Antibody side chains at the helical face of HcpC

The target was a putative beta-lactamase HcpC from Haemophilus, or possibly one domain of it. Its site was a largely helical surface, with aromatic and aliphatic side chains lying among charged and polar ones. The binder was an antibody Fv, and residues are numbered sequentially along each chain, not by an antibody convention. All structures and effects on binding described here were computed, and none was measured in the laboratory.

Target sequence: MYFEGRGVKQDDFEAMKWFSKAAEQGNAKAQFIVGGLYWFGKGVQVNKSLAKEWLGKACDNGDQQGCEFYGKLNRGEM

Starting Fv: VH: EVQLVESGGGLIQPGGSLRLSCAASGLTISNSSMHWVRQAPGKGLEWVSVLDSDGSTYYADSVKGRFTISRNNSKNTLYLQMNSLRAEDTAIYYCARFRLLGLDSWGQGTLVTVSS VL: DIQMTQSPSSVSASVGDRVTITCRASQGVYFYLAWYQQKPGKAPQLLIYAADILQSGVPPRFSGSGSGTDFTLTITSLQPEDFASYYCQQHLSNEGLTFGGGTKVEIK

Modelled complex:
Amino acid sequence: MYFEGRGVKQDDFEAMKWFSKAAEQGNAKAQFIVGGLYWFGKGVQVNKSLAKEWLGKACDNGDQQGCEFYGKLNRGEM
Amino acid sequence: EVQLVESGGGLIQPGGSLRLSCAASGLTISNSSMHWVRQAPGKGLEWVSVLDSDGSTYYADSVKGRFTISRNNSKNTLYLQMNSLRAEDTAIYYCARFRLLGLDSWGQGTLVTVSS
Amino acid sequence: DIQMTQSPSSVSASVGDRVTITCRASQGVYFYLAWYQQKPGKAPQLLIYAADILQSGVPPRFSGSGSGTDFTLTITSLQPEDFASYYCQQHLSNEGLTFGGGTKVEIK
């Protein structure tokens, strides 16, 4: 999945580009960060489907907070 | 490259009004989440207000109804209108830009002293 | 409102010491936790964001950890330029950002 800057506030574009690049390269912490940003709409328009996808990848790549967050989403606790 | 320069501080009596300005360069205020943060002499940081890029405003309970945050986009300037000032409003007032994950740019502050 | 309880309020330390500062949120804030450094007479500067990511230019002797409610800032070998005040801040929602009370790190 490639980051294209859609739904990202202009001021935050370069920071999000950096995180998205790391997330696409499999960095689990970056995947967790990107997922959380889309879930809460921090600097981007909310996209819960994309958020869940990134949080699931973060969990699969060993990020403990990613697993906790993803699990809560799957149980409906978010 | 980002510079935020506050002005408009000074000495004022309780009940008075003051307008602070924050001139920005290296960023566009209308595209940014802009904040005021204050620090009483010898005390910690206290968040005061935000004007988000979508125009939404929020205030700390301690200033709600007395302070108004605003901007002039053509001048690239943020404002804080402070009315009904109290002694506890005495502080250095910083403007700061929030980008994604933190307040990553700060001005040097302007001092407001509320004293009879 | 999310309350941030920061401790200790001050610490006296020597150059080379390990300093640990803690911050506790009254409710979970995930990774929406930043740390700021403020040197005397200066504006604060962003030190750490997302709980554990160093801002550009911050030396690696600084580290952050934690998630949810309990967070820690660690300086592993204190340098003369690190004598400053440190603040945590949660920013889960733009409706009510809050800072911890601060920790002043002083020379012993």

In the starting model, VH Leu100 and Leu101 of CDR-H3 covered target Ala15, Met16 and Phe19, while VL Tyr30, Phe31 and Tyr32 of CDR-L1 met a surface including target Phe32, Ile33, Phe40 and Phe69. Salt bridges joined VH Asp52 to target Lys9, VH Arg97 to target Asp11, and VL Asp52 to target Lys29. Each design was built on the best one so far, called the reference, and compared with it.

The interaction made by the VH R99E/VL Y49N design was predicted to lose strength against the starting reference. VH Arg99 had rested against target Asp12, and the framework residue VL Tyr49 against target Phe19. The variant could not be placed reliably. A carboxylate beside an aspartate and the loss of an aromatic contact were both plausible costs, but the pair could not be separated, and neither was kept.

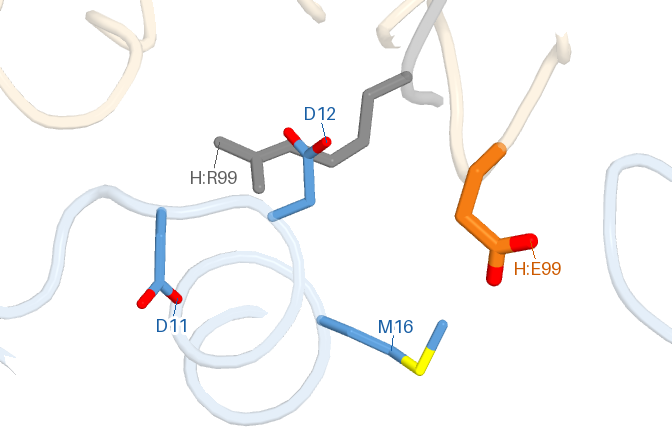
VH R99E near target Asp11, Asp12 and Met16, with the old side chain in gray, the new one in orange and the target's residues in blue. Throughout, dashed lines are the polar contacts of just the one model drawn; the text counts only contacts that most of the models share.

In terms of predicted binding, VH N31G left the Fv on par with the reference. The CDR-H1 asparagine had only grazed target Gln10 and Asp11, and glycine made no lasting contact. So marginal a side chain apparently contributed little, and the reference stood.

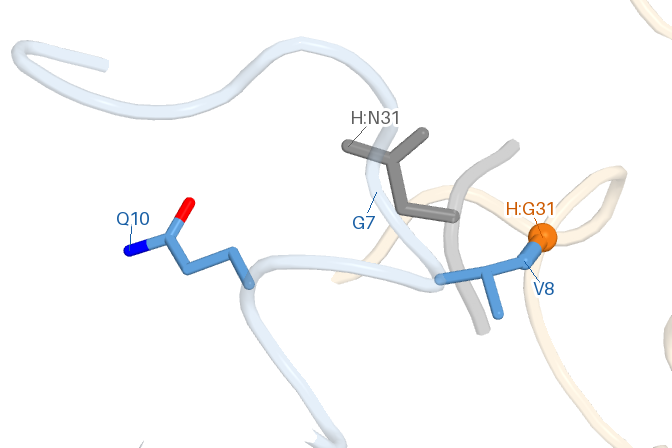
VH N31G with target Gly7, Val8 and Gln10.

When VH S53A was introduced, computed binding held steady. This CDR-H2 serine had brushed target Lys9, whereas alanine had no regular partner, and elsewhere VL Ser67 let go of target Gln65. The hydroxyl seemed dispensable, but removing it brought no advantage and the change was not adopted.

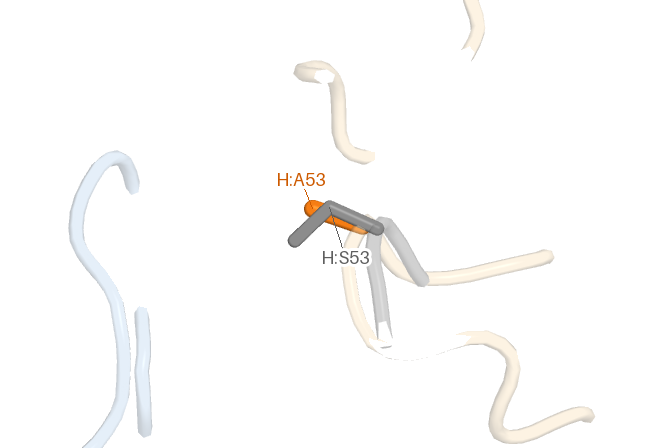
VH S53A, with the old binder laid onto the new pose and no target residue near enough to draw.

The VL Y30K/H91Y design was predicted to bind far worse. VL Tyr30 had lain against target Phe40, Phe69 and Met78, and VL His91 in CDR-L3 had made a backbone hydrogen bond to target Lys42. No dependable arrangement of the complex emerged. Lysine would be a poor substitute for a ring on that hydrophobic patch, though the larger residue at VL 91 might also have disturbed its loop. Both were dropped.

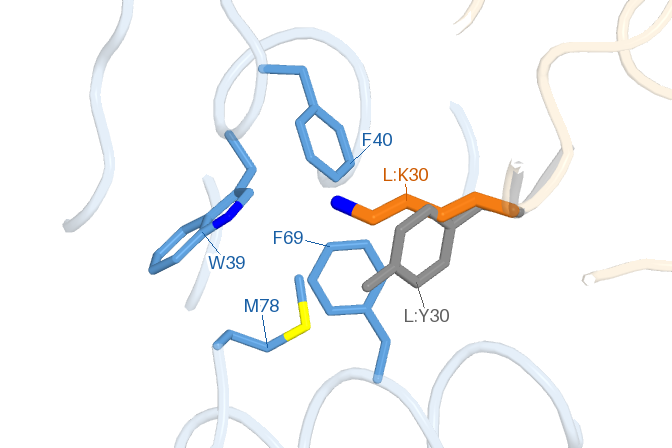
VL Y30K laid onto the earlier design's pose, with target Trp39, Phe40, Phe69 and Met78.

With VH D52W, recognition of the target was expected to continue essentially unaltered. The CDR-H2 salt bridge to target Lys9 disappeared, and tryptophan found nothing to hold. Meanwhile VL Phe31 reached target Lys29, and VL Gly68 and His91 gained hydrogen bonds to target Gln65 and Lys42, respectively, while VL Tyr32 left target Phe40 and VL Ser67 left Gln65. The bridge was probably either worth little or offset by these adjustments. The aspartate stayed.

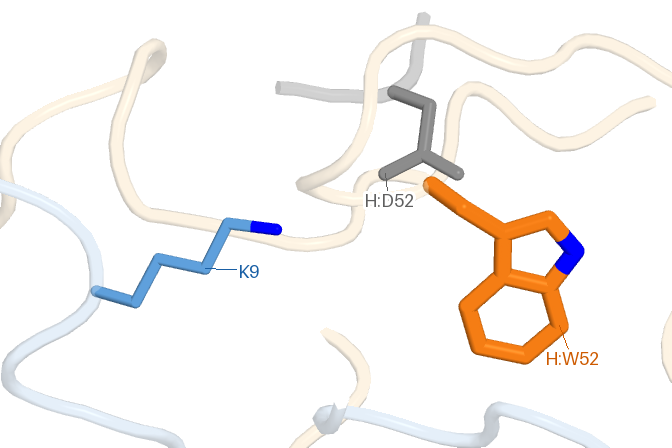
VH D52W beside target Lys9.

The interaction made by VL F31H gained strength in the prediction. The phenylalanine had sat on target Phe32, Ile33 and Gly36. In a shifted pose, histidine kept Phe32, met Lys29, Asp63 and Gln65, and formed a hydrogen bond with Asp63, while VL Tyr32 also came onto target Phe32. An imidazole offers both a flat face and polar nitrogens, which likely suited this boundary between hydrophobic and polar surface. This design became the reference.

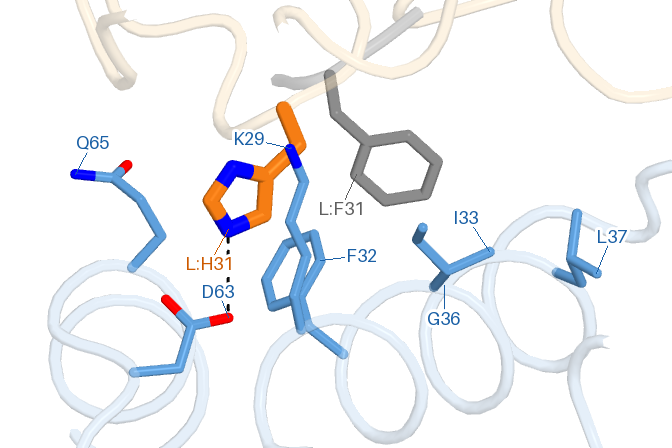
VL F31H among target Lys29, Phe32, Ile33, Asp63 and Gln65.

As modelled, VH D104E made the binder neither superior nor inferior. Neither acid at this CDR-H3 position engaged the target consistently, so an extra methylene had little to act on. A hydrogen bond from VL Ser67 to target Gln65 was lost without evident cost, and the reference was retained.

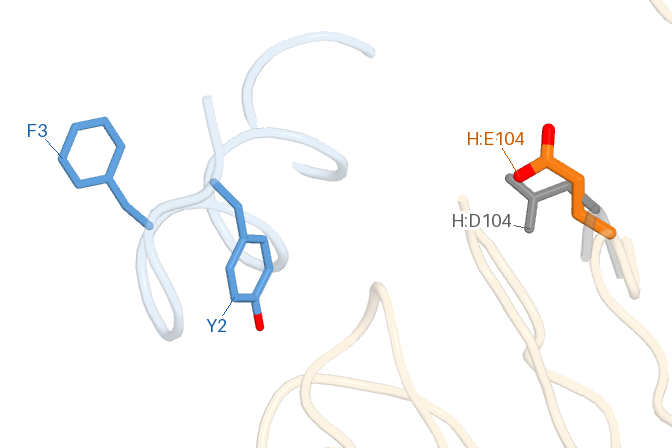
VH D104E with target Tyr2 and Phe3.

When VH L101K was introduced, predicted binding declined sharply. The leucine had nestled against target Phe19 and Ile33, and with lysine the position of the Fv became uncertain. Burying an ammonium group between those nonpolar side chains would mean stripping away its water without supplying a countercharge, which probably explained the loss. Leucine was kept.

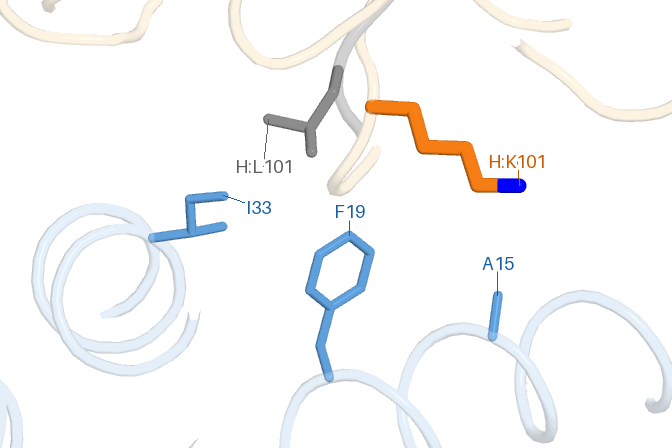
VH L101K with target Ala15, Phe19 and Ile33.

The VH N31I/VL D52L design bound far worse in the calculation and was discarded. In this reference VH Asn31 touched target Val8, and VL Asp52 in CDR-L2 paired with target Lys29. The variant gave no trustworthy complex. Since glycine had been tolerated at VH 31, albeit in an earlier pose, the broken salt bridge was the likelier cause, although a bulky, branched isoleucine could have brought trouble of its own.

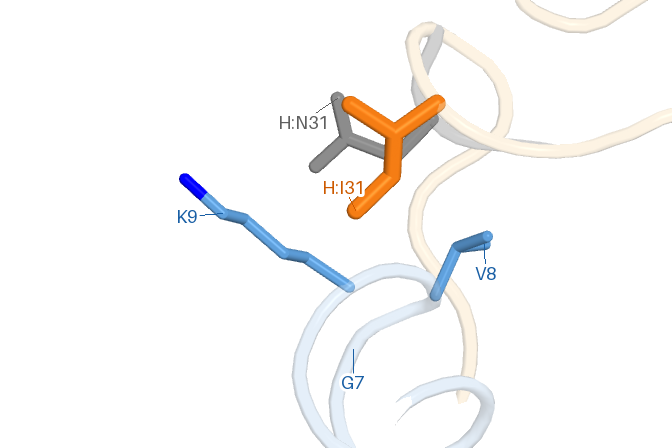
VH N31I laid onto the earlier design's pose, with target Gly7, Val8 and Lys9.

With VL Y30L, recognition was forecast to deteriorate severely. The tyrosine by now lay against target Phe32, Gln65 and Phe69, and the leucine variant failed to settle convincingly on the target. Hydrophobicity alone seemed insufficient, perhaps because leucine lacks the reach and flat face that a ring presents to neighbouring phenylalanines. The reference was unchanged.

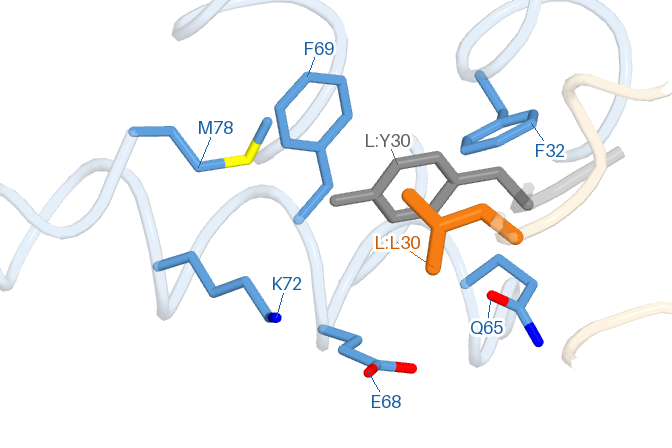
VL Y30L with target Phe32, Gln65, Phe69 and Met78.

The interaction made by VL Y30I was computed to lose a great deal of strength. The same tyrosine contacts with target Phe32, Gln65 and Phe69 were at stake, and again no reliable placement resulted. Two differently branched aliphatic residues had now fared alike, which pointed to a need for an aromatic ring. Tyrosine remained.

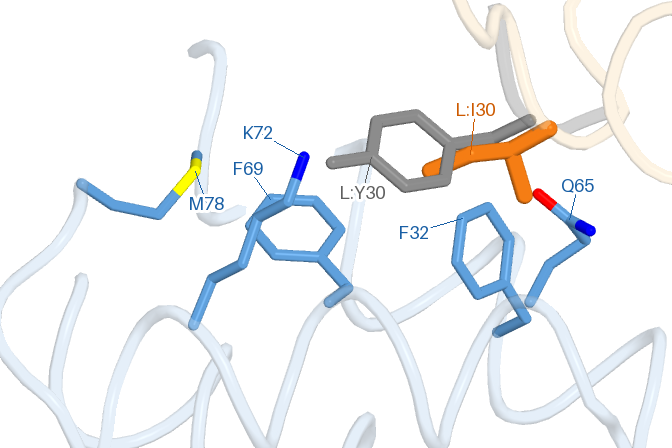
VL Y30I laid onto the earlier design's pose, with target Phe32, Gln65 and Phe69.

For binding the target, VL S93P made the Fv far superior in the prediction. The CDR-L3 serine had only skimmed target Lys42, but proline sat against target Phe40. The pose moved, VL Leu92 gave up its own contact with Phe40, and VL Ile53 gained one with target Phe19. Proline rings fit well against aromatic faces and also restrict the backbone, so both packing and a stiffer loop may have helped. This design became the reference.

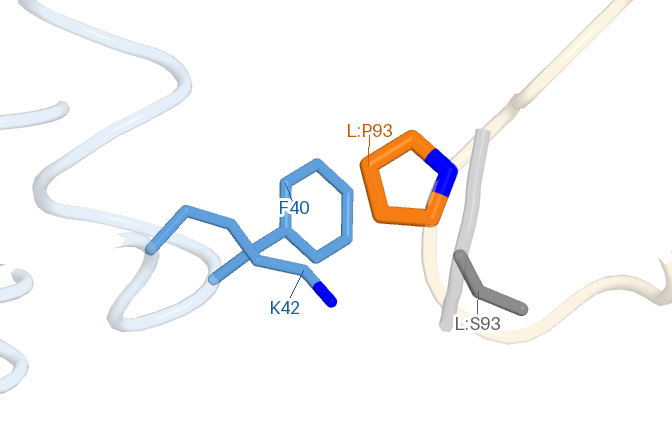
VL S93P with target Phe40 and Lys42.

When VH L27N was introduced, modelled binding improved, and the change was carried forward. Neither leucine nor asparagine at this CDR-H1 position made a persistent contact with the target, although the pose shifted. An indirect effect through loop shape was possible, but the contacts did not explain the gain.

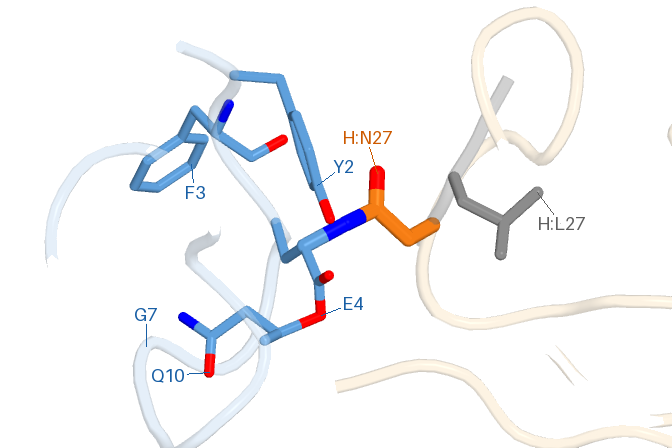
VH L27N with target Tyr2, Phe3, Glu4, Gly7 and Gln10.

The VL D52Q design was predicted to bind far worse. It removed the salt bridge to target Lys29, and the complex could no longer be modelled with confidence. Glutamine is polar but longer and uncharged. This single change supported the suspicion raised by the leucine at VL 52, that the negative charge mattered, and the aspartate was retained.

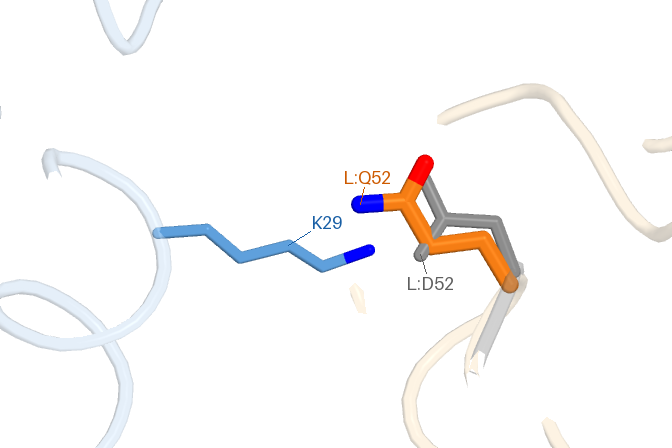
VL D52Q laid onto the earlier design's pose, beside target Lys29.

With VH R99N/L100K, recognition was expected to deteriorate greatly. VH Arg99 had run along target Gln10, Asp11 and Asp12, with a hydrogen bond to the Gln10 backbone and a salt bridge to Asp12. VH Leu100 had covered target Asp12, Ala15, Met16 and Leu37. The variant had no well-defined placement. It removed a positive charge from an acidic patch and put one into a mostly nonpolar patch, and either could have been responsible. Neither was kept.

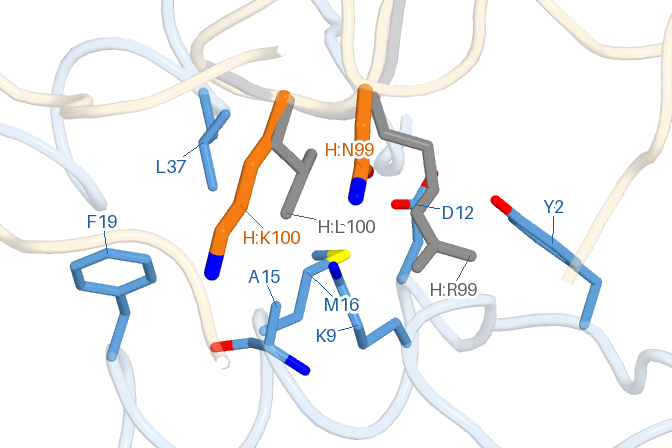
VH R99N/L100K laid onto the earlier design's pose, with target Asp12, Ala15, Met16 and Leu37.

The interaction made by VH R99K/VL Y30F was predicted to gain strength. Lysine stayed against target Asp11 and Asp12, though without the arginine's hydrogen bond or salt bridge. Phenylalanine kept the tyrosine's contacts with target Phe32, Gln65, Glu68 and Phe69 and added Met78. As the pose shifted, VL Tyr32 regained target Phe40 and VL Ile53 left target Phe19. Preserving the positive charge and the ring may have been what made these changes acceptable, but neither could be credited alone. Both were kept.

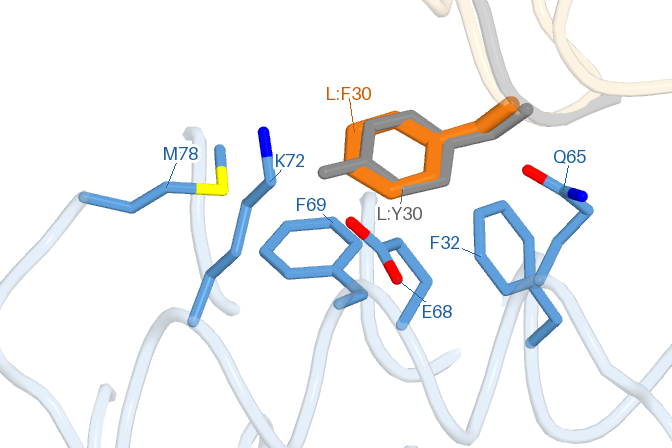
VL Y30F with target Phe32, Gln65, Glu68, Phe69 and Met78.

That design, carrying VH L27N/R99K and VL Y30F/F31H/S93P, was the best overall. It was predicted to bind far better than the start, with a confidently modelled interface in which VH Asp52 now paired with target Lys42.

Final Fv: VH: EVQLVESGGGLIQPGGSLRLSCAASGNTISNSSMHWVRQAPGKGLEWVSVLDSDGSTYYADSVKGRFTISRNNSKNTLYLQMNSLRAEDTAIYYCARFKLLGLDSWGQGTLVTVSS VL: DIQMTQSPSSVSASVGDRVTITCRASQGVFHYLAWYQQKPGKAPQLLIYAADILQSGVPPRFSGSGSGTDFTLTITSLQPEDFASYYCQQHLPNEGLTFGGGTKVEIK

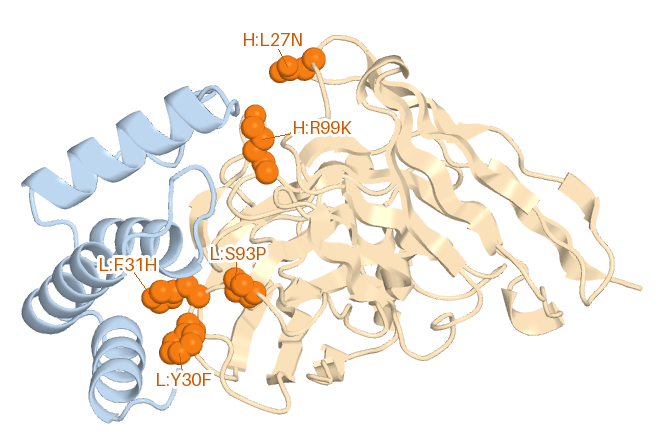
The whole final complex, with the target in pale blue, the binder in pale orange and side chains that differ from the start as orange spheres.

The predictions favored a binder that covered this target's exposed aromatics and matched the charges around them. In VL, that meant an aromatic ring at 30 against target Phe32 and Phe69, histidine at 31 bonding to target Asp63, aspartate at 52 opposite target Lys29, and proline at 93 on target Phe40, with Tyr32 also covering both Phe32 and Phe40. In VH, it meant leucine at 101 against target Phe19 and Ile33 and, on the weaker evidence of paired changes, leucine at 100 over target Met16 and a basic residue at 99 beside target Asp11 and Asp12. Asparagine was preferred to leucine at VH 27 for no visible reason, while the single changes at VH 31, 52, 53 and 104 made little difference. The things to avoid, by these predictions, were aliphatic replacements for the ring at VL 30, loss of the acid at VL 52, and a charge in the hydrophobic tip of CDR-H3.